# Nanobody design against a bacterial peptidase M15A C-terminal domain-containing protein

Target sequence: MRSSNFIDWSKIKFFNKKEFKCRCCGNSNISANLVLKLDLARELAETPFIITSGYRCPKHNQEVGGVKDSAHVHGLAVDIAVPDNVARLNILRGLIIAGFRRIGIGKDFIHADIDKSKPNNLWLYPSKAGQAKDK

Starting nanobody, numbered sequentially along the chain: QVQLVESGGGLVQSGDSLRLSCTASGRPFRLLAMGWYRQAPGKRRELVADIFPSGKTDYADSVKGRFTISRDNTKDTVYLQMNSLKPEDTAVYYCNAYDFYDERDYWGKGTQVTVSS

Predicted complex (target, then binder):
Amino acid sequence: MRSSNFIDWSKIKFFNKKEFKCRCCGNSNISANLVLKLDLARELAETPFIITSGYRCPKHNQEVGGVKDSAHVHGLAVDIAVPDNVARLNILRGLIIAGFRRIGIGKDFIHADIDKSKPNNLWLYPSKAGQAKDK
Amino acid sequence: QVQLVESGGGLVQSGDSLRLSCTASGRPFRLLAMGWYRQAPGKRRELVADIFPSGKTDYADSVKGRFTISRDNTKDTVYLQMNSLKPEDTAVYYCNAYDFYDERDYWGKGTQVTVSS
Repeated sequence: MRSSNFIDWSKIKFFNKKEFKCRCCGNSNISANLVLKLDLARELAETPFIITSGYRCPKHNQEVGGVKDSAHVHGLAVDIAVPDNVARLNILRGLIIAGFRRIGIGKDFIHADIDKSKPNNLWLYPSKAGQAKDK
Repeated sequence: QVQLVESGGGLVQSGDSLRLSCTASGRPFRLLAMGWYRQAPGKRRELVADIFPSGKTDYADSVKGRFTISRDNTKDTVYLQMNSLKPEDTAVYYCNAYDFYDERDYWGKGTQVTVSS
């Protein structure tokens, strides 16, 4: 199964296109490979994934303090809301088993991406000003 | 590494049914997207049907309503039930597995299906 530039949303069980749109401009340039892997992760986690950030246009990425070459700008990343510690555990388990190799842990969210231009990493976001939504 | 072994091919008459099976090993089966592709002589390999870990399925237009893909995670096996076979279904059928973890496709050796008129 080779990845496509176009997502066949009929193959996606838990998400729809609008969940990944940029909050600033409404465009959604989200990777098919990301969405498919995320759908598997959601299945494994057995808990809802509330997408708080998907694709970010360059303007919006700058406004939220993202790095210039953020995985979000390339449609390779998502931020998932973490309402409590049980959800954090379940979401993280699903992401790891599905094969996400880049995971950022925030106070109330988890970042996951498939950006192969960056090393595999598990990192913690700072809890105060100066924090980025990704690395 | 995923290893795939197909079975169930053969020679049948137009209108007959066949059931193909493919057993996977090497990775947890429930985490794999499974599929069937086919290749007729002189043609490109084409998707026939796939089934995702979620249970979502998709079919080529030419087989909708006649073929059914299913999976049994307790036997690490994917099936293709092929009903109302036509001569144009004649091809080598290949089992495919996609592993989301290593992001690679794996292929079986193929099984021949021949439908005579």

Every structure here, and every gain, loss or tie, is a computed estimate rather than a measurement.

## Candidate 1: S54→T

The binder's S54, in CDR2, rested against the target's K13. Changing it to threonine was favored by the calculation, and the swap was carried forward.

T54 kept that contact, added a backbone hydrogen bond to K13 and reached the target's D39, while the binder's F100 gained packing against target K37. Threonine retains serine's hydroxyl and adds a methyl group, which probably seated the loop more snugly on this polar patch.

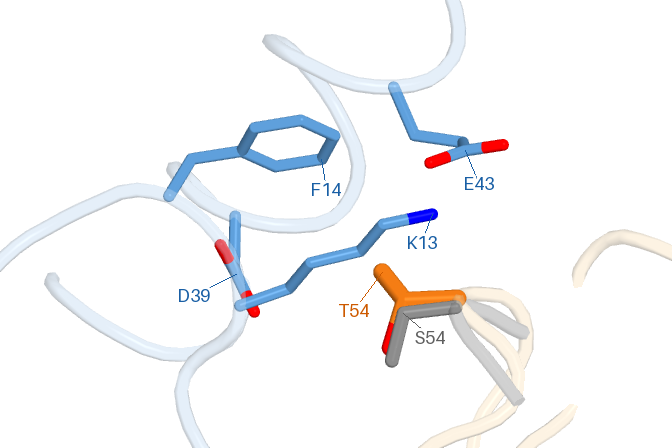
S54→T near target K13, F14, D39 and E43, with the old side chain gray, the new one orange and target residues blue. Here and below, any dashes link polar atoms that lie close in one sampled model; the text counts only contacts that most of the models share.

## Candidate 2: R30→I and T54→K

R30 in CDR1 only grazed the target's L44, and T54 lay against target K13 and D39. The calculation strongly disfavored this pair, leaving candidate 1 in place.

No reliable binding pose emerged. A lysine at 54 would put a long, positive side chain beside the target's K13, a plausible source of repulsion, but neither swap was tested alone.

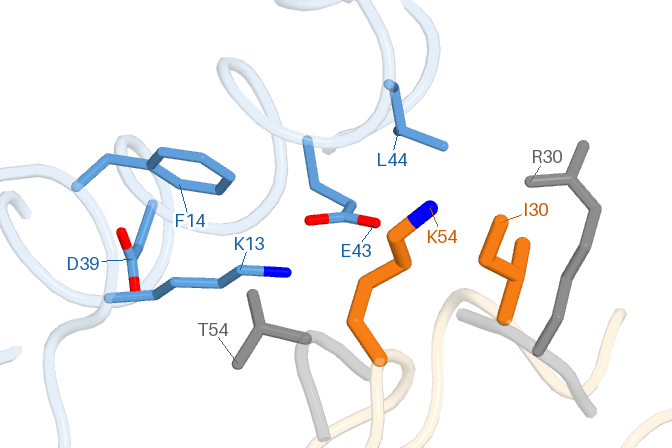
R30→I and T54→K laid onto the earlier pose, near target K13, D39, E43 and L44.

## Candidate 3: N96→Q and E103→L

In CDR3, N96 had marginal contact with the target's M1, whereas E103 formed salt bridges with target K37 and K116. Together the swaps were heavily disfavored and were dropped.

The model could not place this nanobody with confidence. Leucine cannot pair with either lysine, so losing the acid is the likelier cause, although the longer glutamine may have contributed.

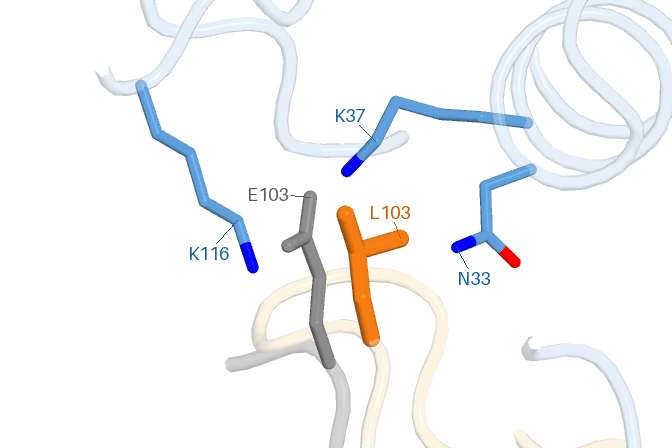
E103→L beside target N33, K37 and K116.

## Candidate 4: F52→H

The ring of F52 in CDR2 sat against the target's M1, K11 and L36. The calculation was essentially indifferent to histidine here, so phenylalanine stayed.

H52 hydrogen-bonded to the backbone of target L36 and leaned on D39 and L40 instead. The new polar interaction may have offset the lost packing, suggesting that this site did not specifically need a hydrophobic ring.

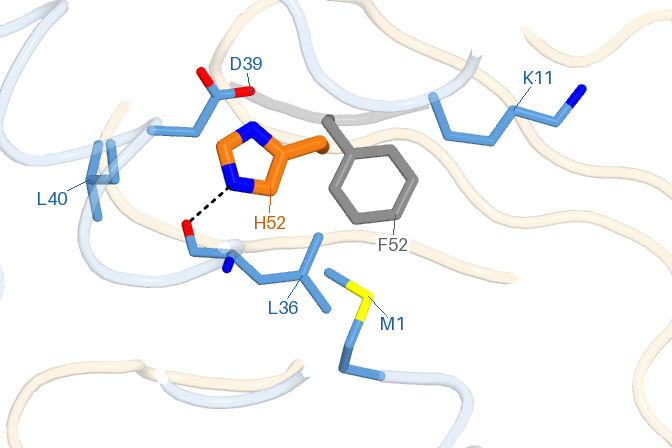
F52→H among target M1, K11, L36, D39 and L40.

## Candidate 5: D102→T

D102 in CDR3 just brushed the target's R101. Threonine was favored, and this candidate became the best design so far.

T102 made equally little contact, so the interface does not explain the gain. Removing a charge next to the binder's own E103 may have suited the loop, but that is conjecture.

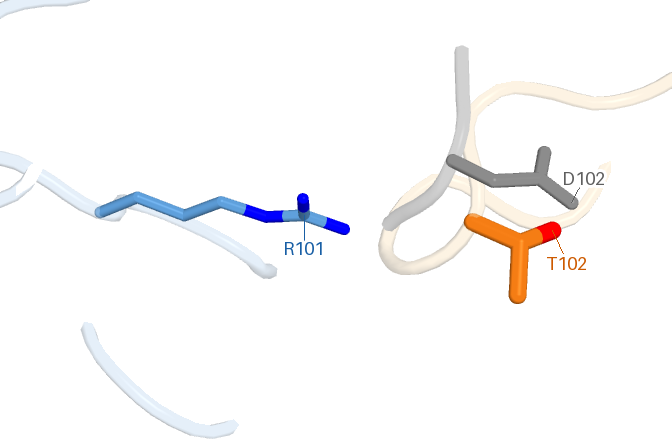
D102→T near target R101.

## Candidate 6: A33→Y and F52→T

A33 in CDR1 touched the target's M1, and F52 lay against target K11 and L36. The calculation favored the combination, and both swaps were kept.

Y33 met target R2 and L36 and hydrogen-bonded to K11, while T52 retained contact with K11. The binder's framework residue L47 now reached target M1. In exchange, binder T54 lost its contact with D39, and binder D58 lost its salt bridge to K11. Shrinking position 52 plausibly made room for the tyrosine, whose ring and hydroxyl suit a site mixing hydrocarbon and charge, but the credit belongs to the pair.

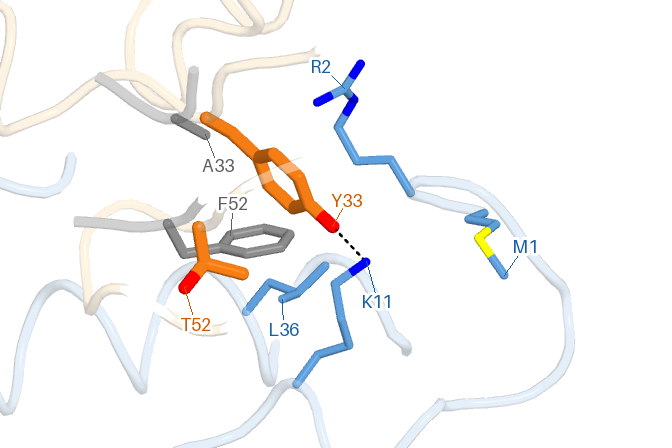
A33→Y and F52→T with target M1, R2, K11 and L36.

## Candidate 7: L31→T and T57→H

L31 in CDR1 nestled against the target's L44 and I97, while T57 in CDR2 hardly reached target K11. This pair was favored by the calculation and joined the best design so far.

T31 contacted target L40 and L44, and the binder's R30 settled against L44 too. H57 remained peripheral. A shorter residue at 31 may have let CDR1 approach the target's helix more closely, although the two swaps were not separated.

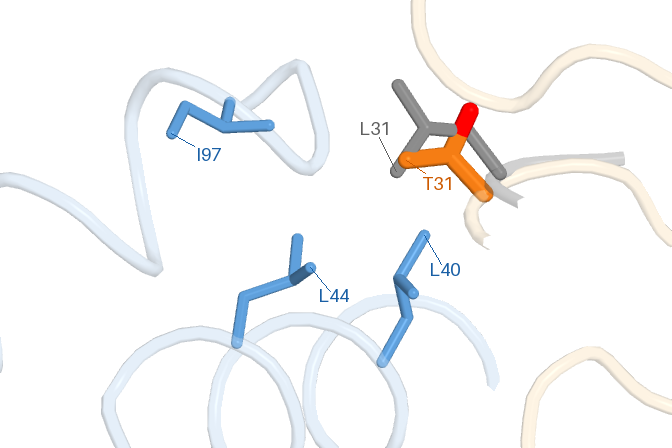
L31→T beside target L40, L44 and I97.

## Candidate 8: K56→F and Y101→K

K56 in CDR2 ran alongside the target's K11 and K13. The binder's Y101, in CDR3, covered target G99 and made a backbone hydrogen bond to target R101. These swaps were strongly disfavored, and candidate 7 stood.

The predicted complex was too uncertain to read contacts from. Lysine at 101 would replace a flat ring with a positive charge near an arginine, while phenylalanine at 56 would put a rigid hydrophobe between flexible, charged side chains. Either could have done the damage.

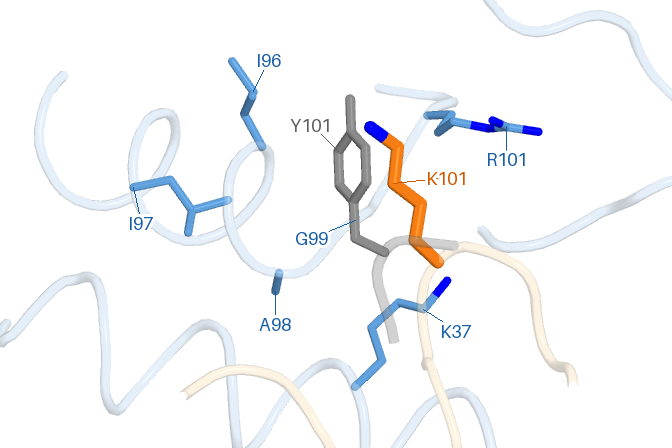
Y101→K near target K37, I97, G99 and R101.

## Candidate 9: F100→W

The binder's F100, in CDR3, fitted against the target's L36, K37 and L40. Tryptophan was disfavored by a wide margin and was not retained.

This single swap left no dependable pose. The two leucines and the hydrocarbon stem of the lysine offer a good surface for an aromatic ring, but the larger indole probably exceeded the available space.

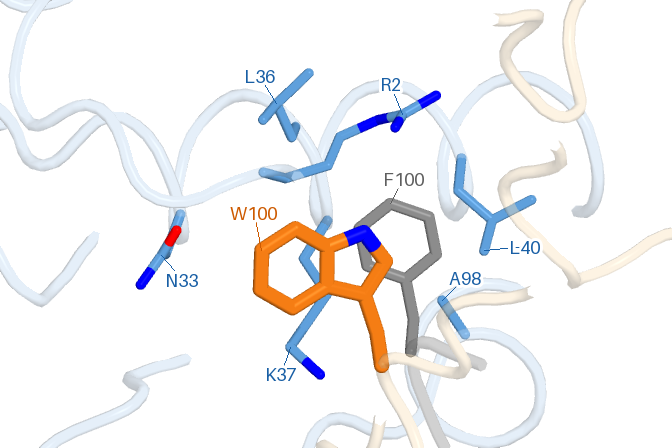
F100→W among target L36, K37, L40 and A98.

## Candidate 10: D50→E and F100→Y

D50 in CDR2 made a salt bridge with the target's K11, and the binder's F100 lay against target L36, K37 and L40. The calculation heavily disfavored the two swaps, so neither was adopted.

No convincing docking was found, although both changes were chemically conservative. Glutamate carries the charge one carbon farther out, which could misalign the salt bridge, and tyrosine brings a hydroxyl into largely nonpolar surroundings. This candidate could not distinguish those effects.

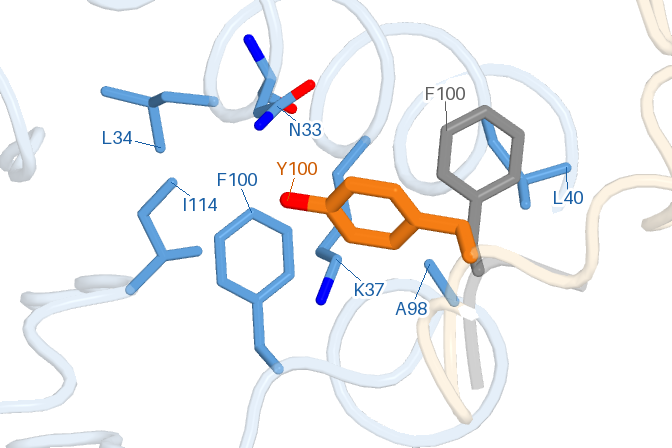
The binder's F100→Y laid onto the earlier pose, near target N33, L34, K37, L40 and A98.

## Candidate 11: T31→V

T31 in CDR1 touched the target's L40 and L44. Valine was disfavored, and threonine remained.

V31 held on to L44 but lost L40, while the binder's T54 regained contact with target D39. Valine is nearly the same shape as threonine, with a methyl replacing the hydroxyl. Like the original leucine, it missed L40, so extra hydrophobicity apparently did not help here. The hydroxyl may have influenced how the loop sat, though it showed no hydrogen bond to the target.

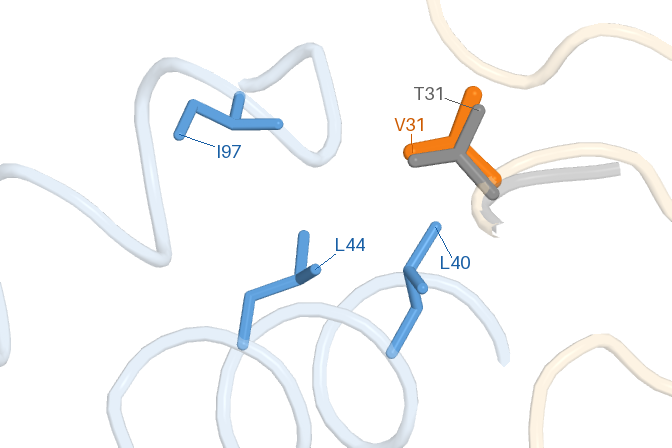
T31→V beside target L40, L44 and I97.

## Candidate 12: R30→I and H57→N

R30 in CDR1 now rested on the target's L44, and H57 in CDR2 only skimmed target K11. The pair was strongly disfavored by the calculation and was set aside.

I30 still touched L44, but N57 had no consistent target contact, and the binder's T31 lost both L40 and L44. A branched residue at 30 may have displaced its neighbor from the helix, though an effect of the swap at 57 cannot be excluded.

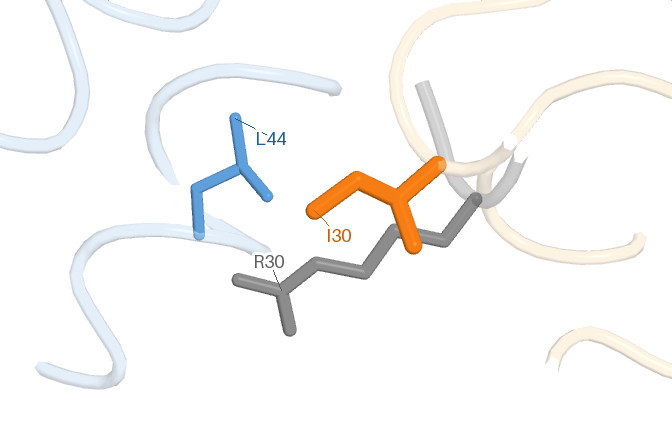
R30→I next to target L44.

## Candidate 13: R30→L and T54→K

The binder's R30 lay on target L44, and its T54 sat against target K13 and E43. Again the calculation strongly disfavored the changes, and the best design so far was unchanged.

As with candidate 2, there was no trustworthy pose. Both carried K54, and the nearby acidic residues of the target evidently did not rescue it, perhaps because of crowding or repulsion from K13. Both also replaced R30, however, so the lysine cannot take sole blame.

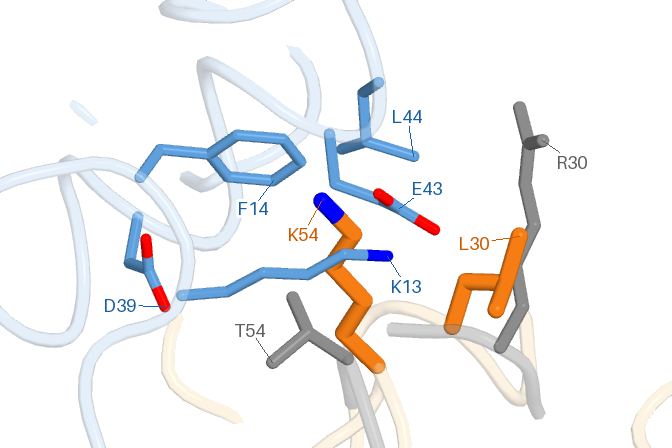
R30→L and T54→K laid onto the earlier pose, near target K13, D39, E43 and L44.

## Candidate 14: Y33→P and K56→P

Y33 in CDR1 leaned on the target's R2 and hydrogen-bonded to K11, while K56 in CDR2 contacted target K11 and K13. The double proline candidate was heavily disfavored and discarded.

Its position on the target was unresolved. Proline could supply neither the tyrosine's hydrogen bond nor the lysine's reach. It also restricts the backbone and lacks an amide hydrogen, so either loop may have been distorted.

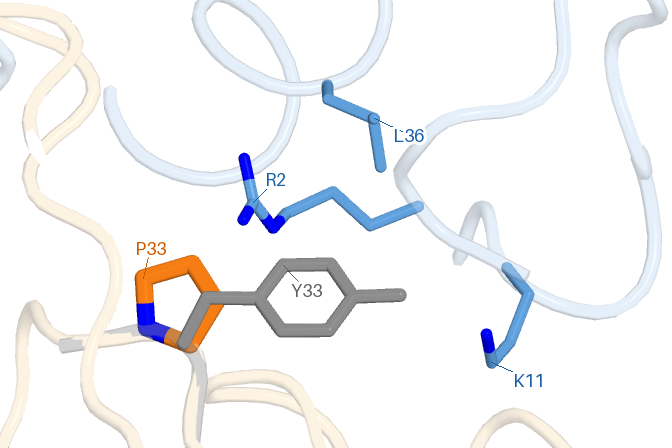
Y33→P laid onto the earlier pose, near target R2, K11 and L36.

## Candidate 15: D50→S and P53→L

Within CDR2, D50 paired with the target's K11, and P53 pressed against target L40. The calculation disfavored these swaps by a large margin, and they went no further.

No binding arrangement was predicted with confidence. Serine would remove the charge that held K11, while leucine would add bulk and give up proline's constraint on the turn. Both are plausible costs, and their shares are unknown.

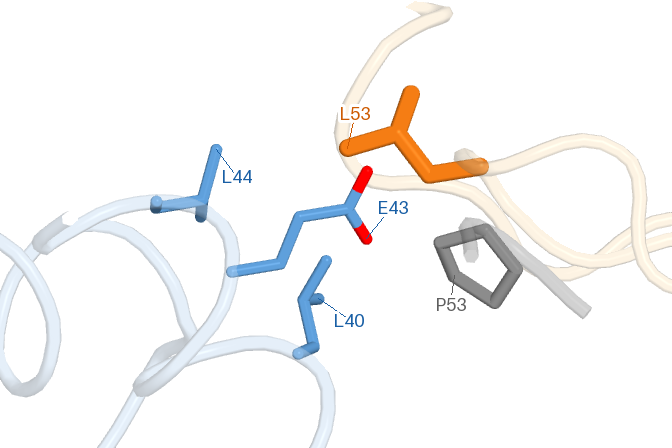
P53→L near target L40, E43 and L44.

## Candidate 16: F100→Y

This time the binder's F100, seated against target L36, K37 and L40, was the only residue changed. Tyrosine was strongly disfavored, so phenylalanine was kept.

Y100 preserved all those contacts and made a backbone hydrogen bond to K37, so the contacts alone do not explain the drop. One possibility is that the hydroxyl was crowded or buried without a partner. Together with the tryptophan result, this suggested a site with little tolerance for anything larger than phenylalanine. It also showed that F100→Y was a liability without the D50→E of candidate 10.

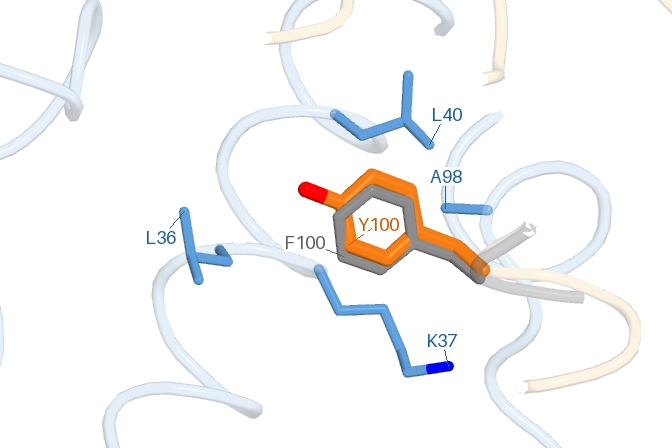
F100→Y among target L36, K37, L40 and A98.

## The final design

Candidate 7 was the best overall, carrying L31→T, A33→Y, F52→T, S54→T, T57→H and D102→T. The calculation strongly favored it over the starting nanobody and modelled its interface with confidence.

Final sequence: QVQLVESGGGLVQSGDSLRLSCTASGRPFRTLYMGWYRQAPGKRRELVADITPTGKHDYADSVKGRFTISRDNTKDTVYLQMNSLKPEDTAVYYCNAYDFYTERDYWGKGTQVTVSS

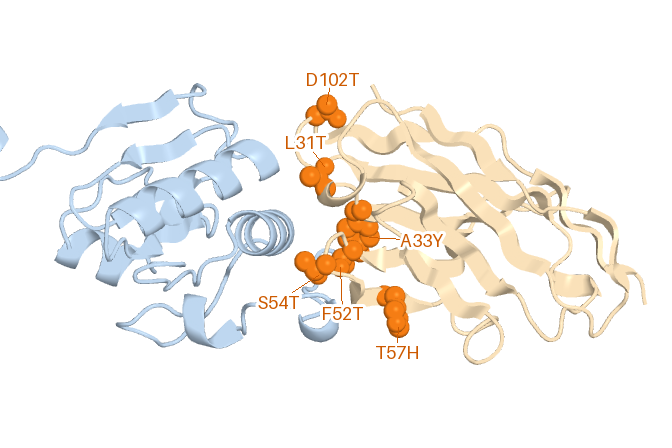
The final complex, with the target pale blue, the binder pale orange and the side chains that differ from the start as orange spheres.

## What this target wants from a binder

The predictions favored close-fitting side chains along the target's helical L36, K37, L40 and L44. The clearest preference was for phenylalanine at binder position 100, where both tyrosine and tryptophan were costly. Threonine was preferred to valine at 31, and the binder's P53 and R30 completed the cover of L40 and L44.

Around this patch, the modelled interface paired binder acids with target bases: D50 with K11, E103 with K37 and K116, and D105 with R2. The binder's Y33 served both R2 and K11, and was favored together with a small T52. Binder Y98 also lay against R2, L47 against M1, and Y101 against the target's G99–R101 loop. Threonine was favored over serine at 54, beside target K13, and over aspartate at the peripheral position 102.

The predictions argued against enlarging position 100 or assuming that more hydrophobicity would help at 31. They also disfavored every candidate that altered the binder's R30, D50, P53, K56, Y101 or E103, put lysine at 54, or introduced prolines at 33 and 56. Those warnings all came from paired swaps, so they are grounds for caution at each position rather than proof that each residue is essential.